Client: My target is a DUF5133 domain-containing protein from an unclassified Streptomyces: MLHPTPGDLRAALSCYADAVIEDERHSTPDTVRRREDTAYTLCVMTGVNEVRQALHTADTLLRTGAPKVTTLPKGGRRSAPTRPKRTDTAAV

The starting design is an 87-residue minibinder: SELLTALYYKFEYKLYLAILESDSEEEALENMEKAREEFMAKYSDHFEAIMKEPGGRRKIKDLFESVMKIMRAEISSILEEKAAANN

In silico complex, binder last:
């Protein structure tokens, strides 16, 4: 499995955002499918099972300047014991 | 709302591209302001719809302020990444 670069991650977020905007504006079977496909891509890239967690993980990676691309460091899916409480845009 | 979240990431990406096309922090800041104006124009219908909701104007203001602040802080690292990729 390839490591997402920060640029790849940003592009994937943008694609997901496009899909959400179209689906929210005018929902069709095609917009629903594209929203699901782009959400799946984010989940794969971030190593989580849910898009809300994928967004949080992606945001954390980009904000820390994730200078290191980690190779398959998780043989199993990560179930972090970290408190799942996140603040809004004013990250602490 | 999911629409605001999506606009947040789209704006972040537009600012990212604006920084990538810049050769200095000063140029990046100018390109980011231009990108902000372009983004407001491009999604004006979406912003107008949000402004009709309670608290919508504040949410839009917070979006622009937050993303600009975050991306200003990342200018140096993005420009360094660009320089390394050109090697």
């Amino acid at each position: 499995m390839l490591h997402p670069t920060p640029g790849d991650l940003r592009a994937a977020l943008s694609c997901y955002a496009d899909a959400v905007i179209e689906d929210e504006r005018h929902s069709t079977p095609d917009t629903v499918r594209r929203r699901e496909d782009t959400a799946y891509t984010l989940c794969v890239m971030t190593g989580v099972n849910e898009v809300r967690q994928a967004l949080h993980t992606a945001d954390t990676l980009l904000r820390t300047g994730a200078p290191k691309v980690t190779t398959l460091p998780k043989g199993g899916r990560r179930s972090a014991p970290t408190r799942p409480k996140r603040t809004d845009t004013a990250a602490v | 709302s999911e629409l605001l979240t999506a606009l947040y990431y789209k704006f972040e990406y537009k600012l990212y591209l604006a920084i990538l096309e810049s050769d200095s922090e000063e140029e990046a800041l100018e390109n980011m302001e231009k990108a902000r104006e372009e983004f407001m124009a491009k999604y004006s219908d979406h912003f107008e719809a949000i402004m009709k909701e309670p608290g919508g104007r504040r949410k839009i203001k917070d979006l622009f302020e937050s993303v600009m602040k975050i991306m200003r802080a990342e200018i140096s690292s993005i420009l360094e990444e660009k320089a390394a990729a050109n090697n």

Where does it sit?

Consultant: Against the target's helices, mainly through its own first helix. Binder Ala6 and Tyr9 cover a hydrophobic patch of target Leu13, Ala17, Val20, Ile21 and Leu55. Charged target residues border it, including Arg10, Asp18, Glu24 and Asp59. All structures and binding outcomes here are computed, not measured.

Client: Is the R36L, S66E variant worth pursuing?

Consultant: Not for binding, which is predicted to stay about the same. Binder positions 36, in helix 2, and 66, in helix 4, make no lasting target contact before or after, although the pose shifts. The starting design stays.

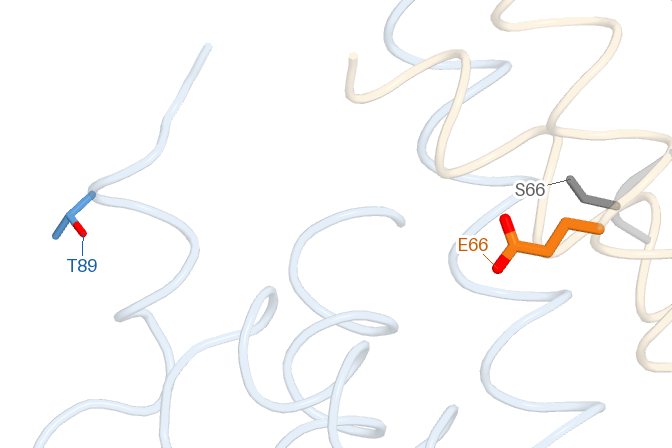
S66E with target Thr89, showing the old side chain in gray, the new in orange and the target in blue. Each close-up shows one of several predicted models, with close polar atoms joined by dashes; the description keeps to bonds found in a majority of the models.

Client: Does I70L improve or worsen binding?

Consultant: Neither; it looks neutral in the prediction and is left behind. Unlike isoleucine, this helix 4 leucine reaches target Arg63. The binder shifts, its Tyr9 gaining a hydrogen bond to target Asp59 while its Glu74 loses a salt bridge to target Arg10, so the changes may cancel.

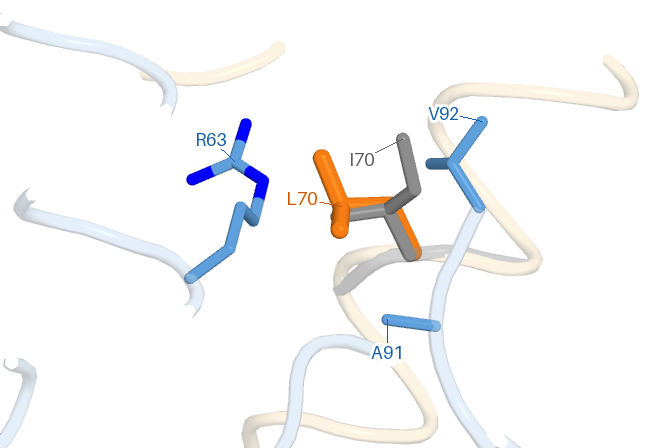
I70L with target Arg63, Ala91 and Val92, the old binder laid onto the new pose.

Client: Should H46L with R58K keep, gain or lose binding?

Consultant: It is expected to keep it, and neither mutation carries forward. In a shifted pose, binder position 46, in helix 3, trades packing against target Ile21 for target Arg25. Binder position 58 stays out of the interface.

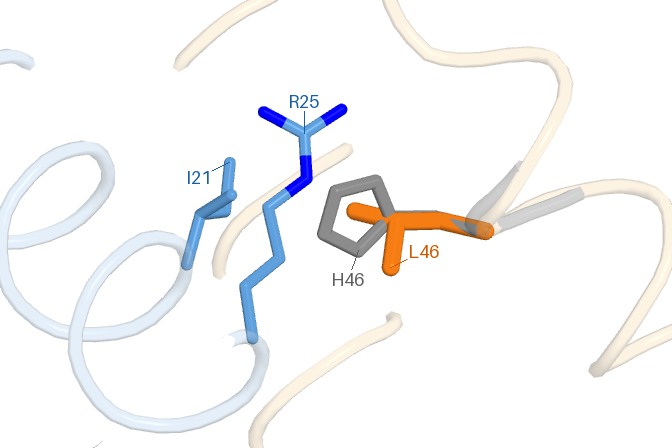
H46L with target Ile21 and Arg25, the old binder superimposed on the new pose.

Client: What's the binding outcome of Y8R?

Consultant: A predicted improvement, making this the best design so far. Binder Tyr8, in helix 1, has no steady partner, whereas arginine forms a salt bridge with target Asp59. A long, positive side chain appears to suit this acidic spot.

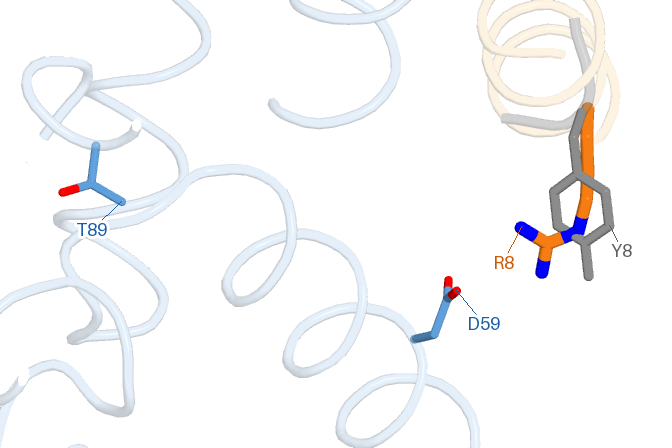
Y8R with target Asp59 and Thr89.

Client: Is Y9K worth adding to that?

Consultant: Not for binding; the prediction is about level, so Tyr9 stays. Lysine gives up the ring's packing against target Leu13 and Leu55 and pairs with target Asp59, while binder Arg8 loses that pairing. The salt bridge effectively changes hands.

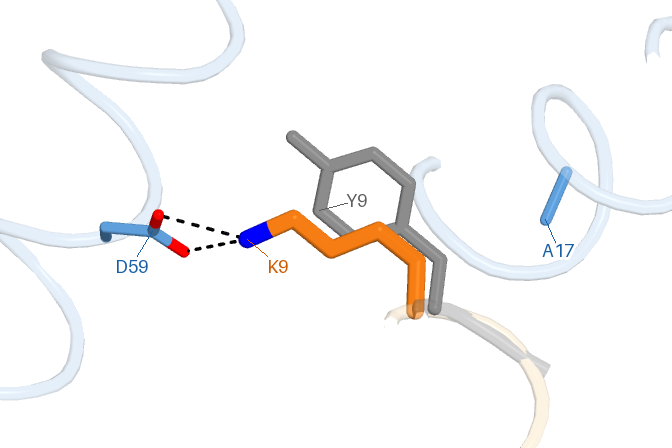
Y9K with target Ala17 and Asp59, the old binder laid onto the new pose.

Client: Can you tell me whether E12Q with Y16L helps or hurts?

Consultant: It hurts predicted binding greatly, and both are dropped. In helix 1, binder Glu12's salt bridge to target Arg10 gives way to a glutamine hydrogen bond with the backbone of target Thr64. Binder Tyr16 rests against target Gly7 and Arg10, but leucine only grazes Arg10. The pose shifts and binder Arg8 loses its bridge too. Neither mutation can be blamed alone.

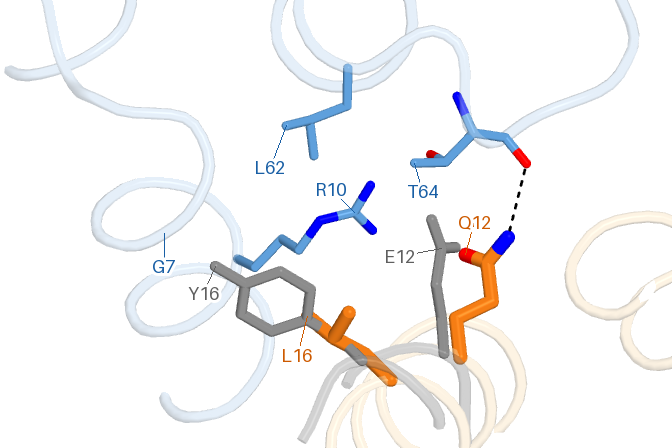
E12Q and Y16L with target Gly7, Arg10, Leu62 and Thr64.

Client: Is H46S expected to keep, gain or lose binding?

Consultant: It is expected to lose binding, so His46 stays. Histidine lies against target Ile21, which serine hardly reaches. Since the earlier leucine finds other packing and is tolerated, this position probably needs enough bulk to meet the target.

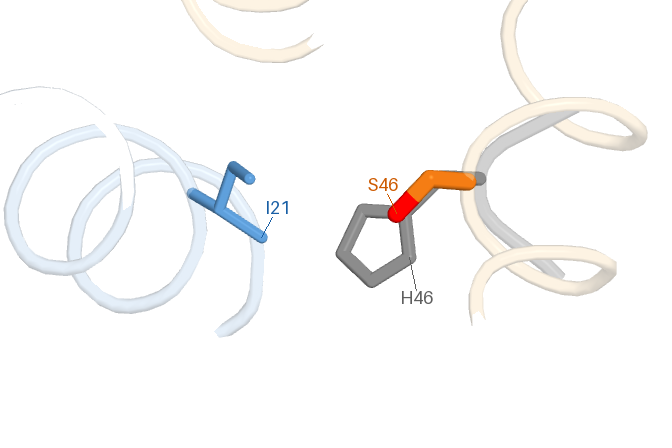
H46S with target Ile21.

Client: What comes of E2P?

Consultant: A computed improvement, and it joins Arg8 in the best design so far. Binder Glu2 forms a salt bridge with target Arg35 but sits near the like charge of target Glu24. Proline just brushes those residues and target Val20. Relieving repulsion may outweigh the lost bridge, and proline is generally comfortable at a helix's start.

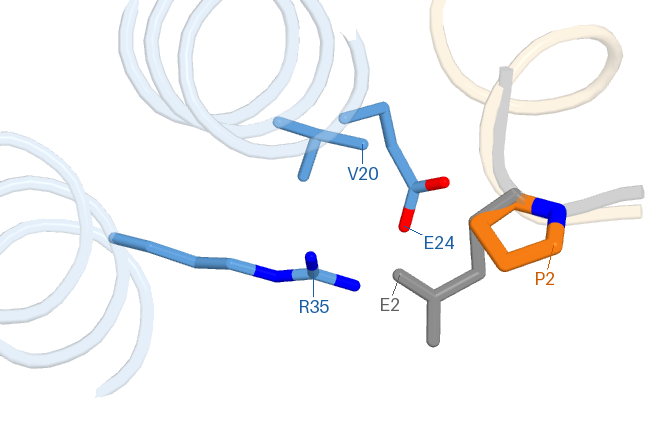
E2P with target Val20, Glu24 and Arg35, the old binder overlaid on the new pose.

Client: Is the Y9Q variant worth pursuing?

Consultant: No, it is predicted to bind worse. Binder Tyr9 now packs against target Leu13, Leu55 and Asp59 and hydrogen-bonds to that aspartate, while glutamine only skims the surface. Lysine offers a salt bridge in exchange for the ring; glutamine seems to offer nothing comparable.

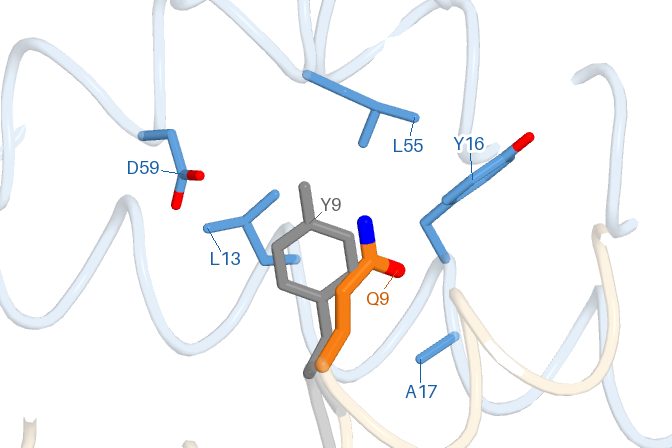
Y9Q with target Leu13, Tyr16, Ala17, Leu55 and Asp59.

Client: Does L7F with E12P improve or worsen binding?

Consultant: It worsens modelled binding sharply, so neither is kept. Binder Phe7 meets target Ile21 more fully than leucine does, but Pro12 loses glutamate's salt bridges to target Arg10 and Arg63. The pose moves, and binder Glu74 also loses its bridge to Arg10. Proline in mid-helix plausibly distorts helix 1, though this variant doesn't isolate it.

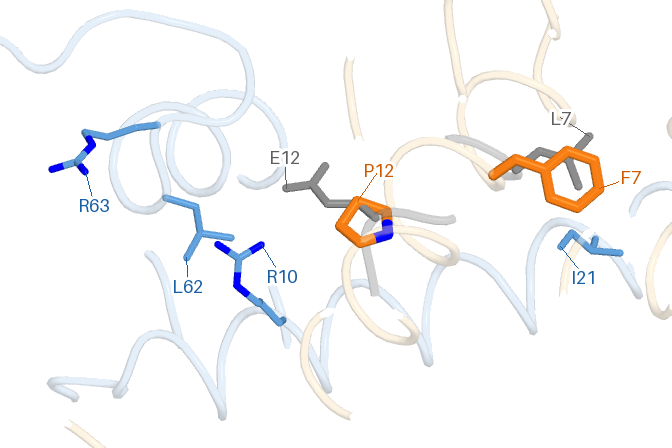
E12P and L7F with target Arg10, Ile21, Leu62 and Arg63.

Client: Would Y16K keep, gain or lose binding?

Consultant: A large loss is predicted, so the tyrosine stays. Lysine still lies against target Arg10, but now puts positive charge beside positive charge, and repulsion is a likely cause. The pose shifts, and binder Tyr13 comes off target Ala11.

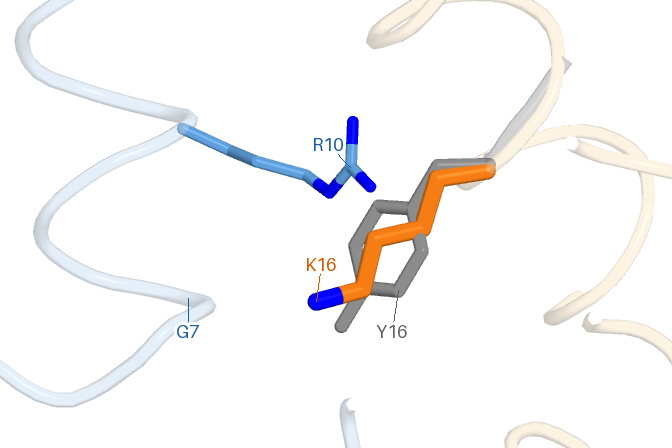
Y16K with target Gly7 and Arg10, the old binder laid onto the new pose.

Client: What's the outcome of E74Q?

Consultant: A predicted improvement, so Gln74 joins Pro2 and Arg8. In helix 4, binder Glu74 forms salt bridges with target Arg10 and Arg63. Glutamine instead hydrogen-bonds to Arg10 and the backbone of target Leu62. Its amide can both donate and accept hydrogen bonds, which may fit here better than a charge does.

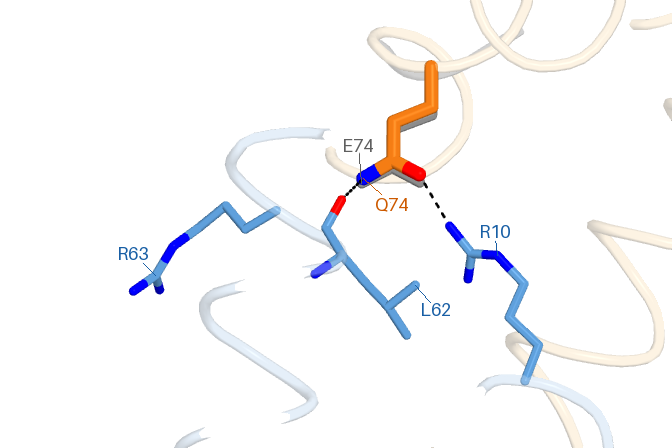
E74Q with target Arg10, Leu62 and Arg63.

Client: Is L7M with E81Q worth taking forward?

Consultant: No, its computed binding is worse. Binder Met7 and Leu3 gain packing against target Ile21, while binder position 81, in helix 4, only grazes target Pro6 either way. These contacts don't explain the decline.

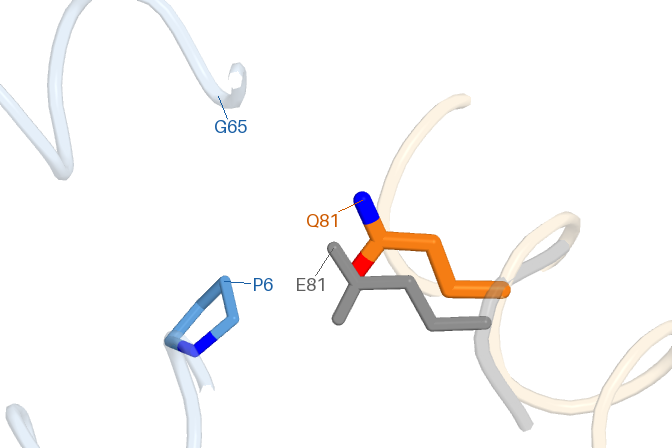
E81Q with target Pro6 and Gly65.

Client: Does S77D help or hurt?

Consultant: Neither; it is predicted to be neutral and isn't kept. This helix 4 position has no persistent target contact as serine or aspartate.

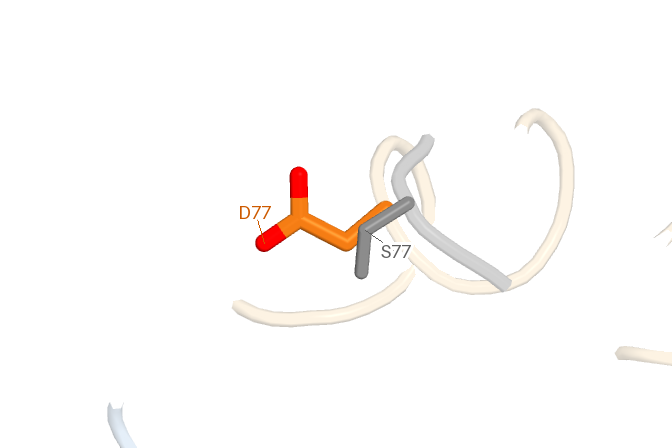
S77D, with no target residue close enough to draw.

Client: Should I expect R8K with K42P to keep, gain or lose binding?

Consultant: A gain is expected, and both enter the best design so far. Binder Lys8 preserves the salt bridge to target Asp59, and loop position 42 has no steady target contact either way. Next door, binder Tyr43 settles against target Ile21, while binder Met71 leaves target Arg10. Proline may reshape the loop, but the credit can't be divided between the mutations.

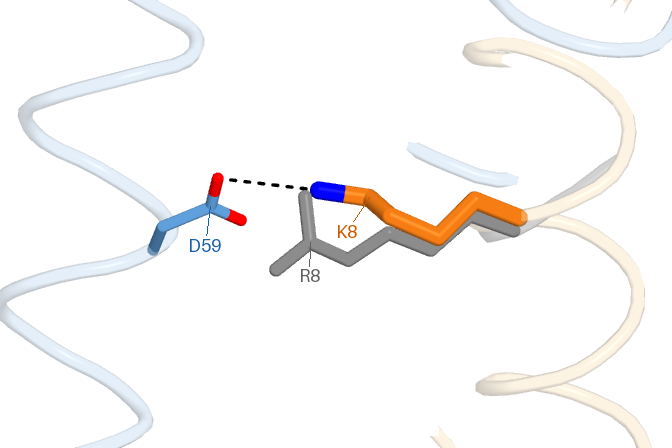
R8K with target Asp59.

Client: What's the binding outcome of L7M with Y16Q?

Consultant: A predicted reduction, so both are set aside. Binder Met7 again gains packing against target Ile21, and binder Gln16 keeps contact with target Arg10 while adding a hydrogen bond. Other contacts appear too, including a salt bridge from binder Glu12 to Arg10, so the contacts leave the loss unexplained. Either mutation could be responsible.

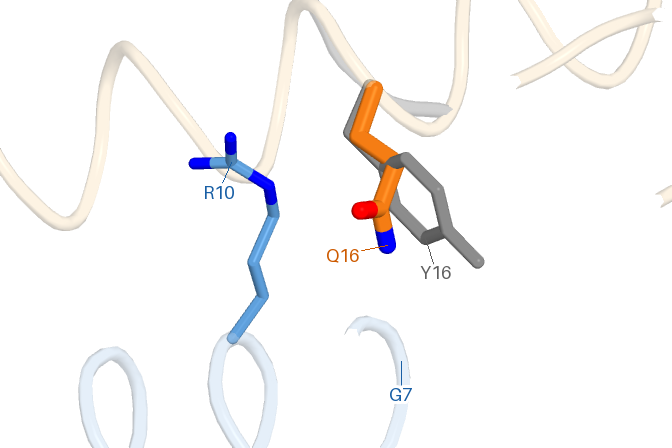
Y16Q with target Gly7 and Arg10, the old binder superimposed on the new pose.

Client: Which design comes out best overall?

Consultant: The one carrying E2P, Y8K, K42P and E74Q. It is predicted to bind far better than the start, with a confidently modelled interface: SPLLTALKYKFEYKLYLAILESDSEEEALENMEKAREEFMAPYSDHFEAIMKEPGGRRKIKDLFESVMKIMRAQISSILEEKAAANN

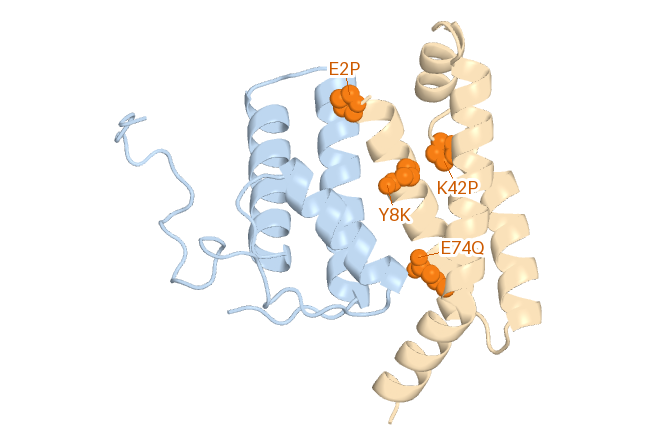
The whole final complex, with the target pale blue, the binder pale orange and side chains that differ from the start as orange spheres.

Client: So what does this target want from a binder?

Consultant: The predictions favor a helix whose aromatic side chains lie along the site, with a positive residue, lysine or arginine, at binder position 8 for target Asp59. Binder Tyr9 covers target Leu13 and Leu55 and hydrogen-bonds to Asp59, though lysine is tolerated there. Binder Tyr13 and Tyr16 rest against target Arg10, small Ala6 fits against target Ala17, Val20 and Ile21, and binder Lys10 pairs with target Asp18. Positions 6, 10 and 13 are never varied, so their roles rest on contacts alone.

Around that helix, the predictions favor uncharged proline at binder position 2 beside target Glu24, and glutamine at binder position 74 for hydrogen bonding. Binder position 46 appears to need bulk, with histidine joining binder Tyr43 against target Ile21.

They disfavor lysine at binder position 16, glutamine at 9 and serine at 46. Replacing binder Glu12 or Leu7, or putting leucine or glutamine at 16, also looks risky, although that evidence comes only from paired mutations.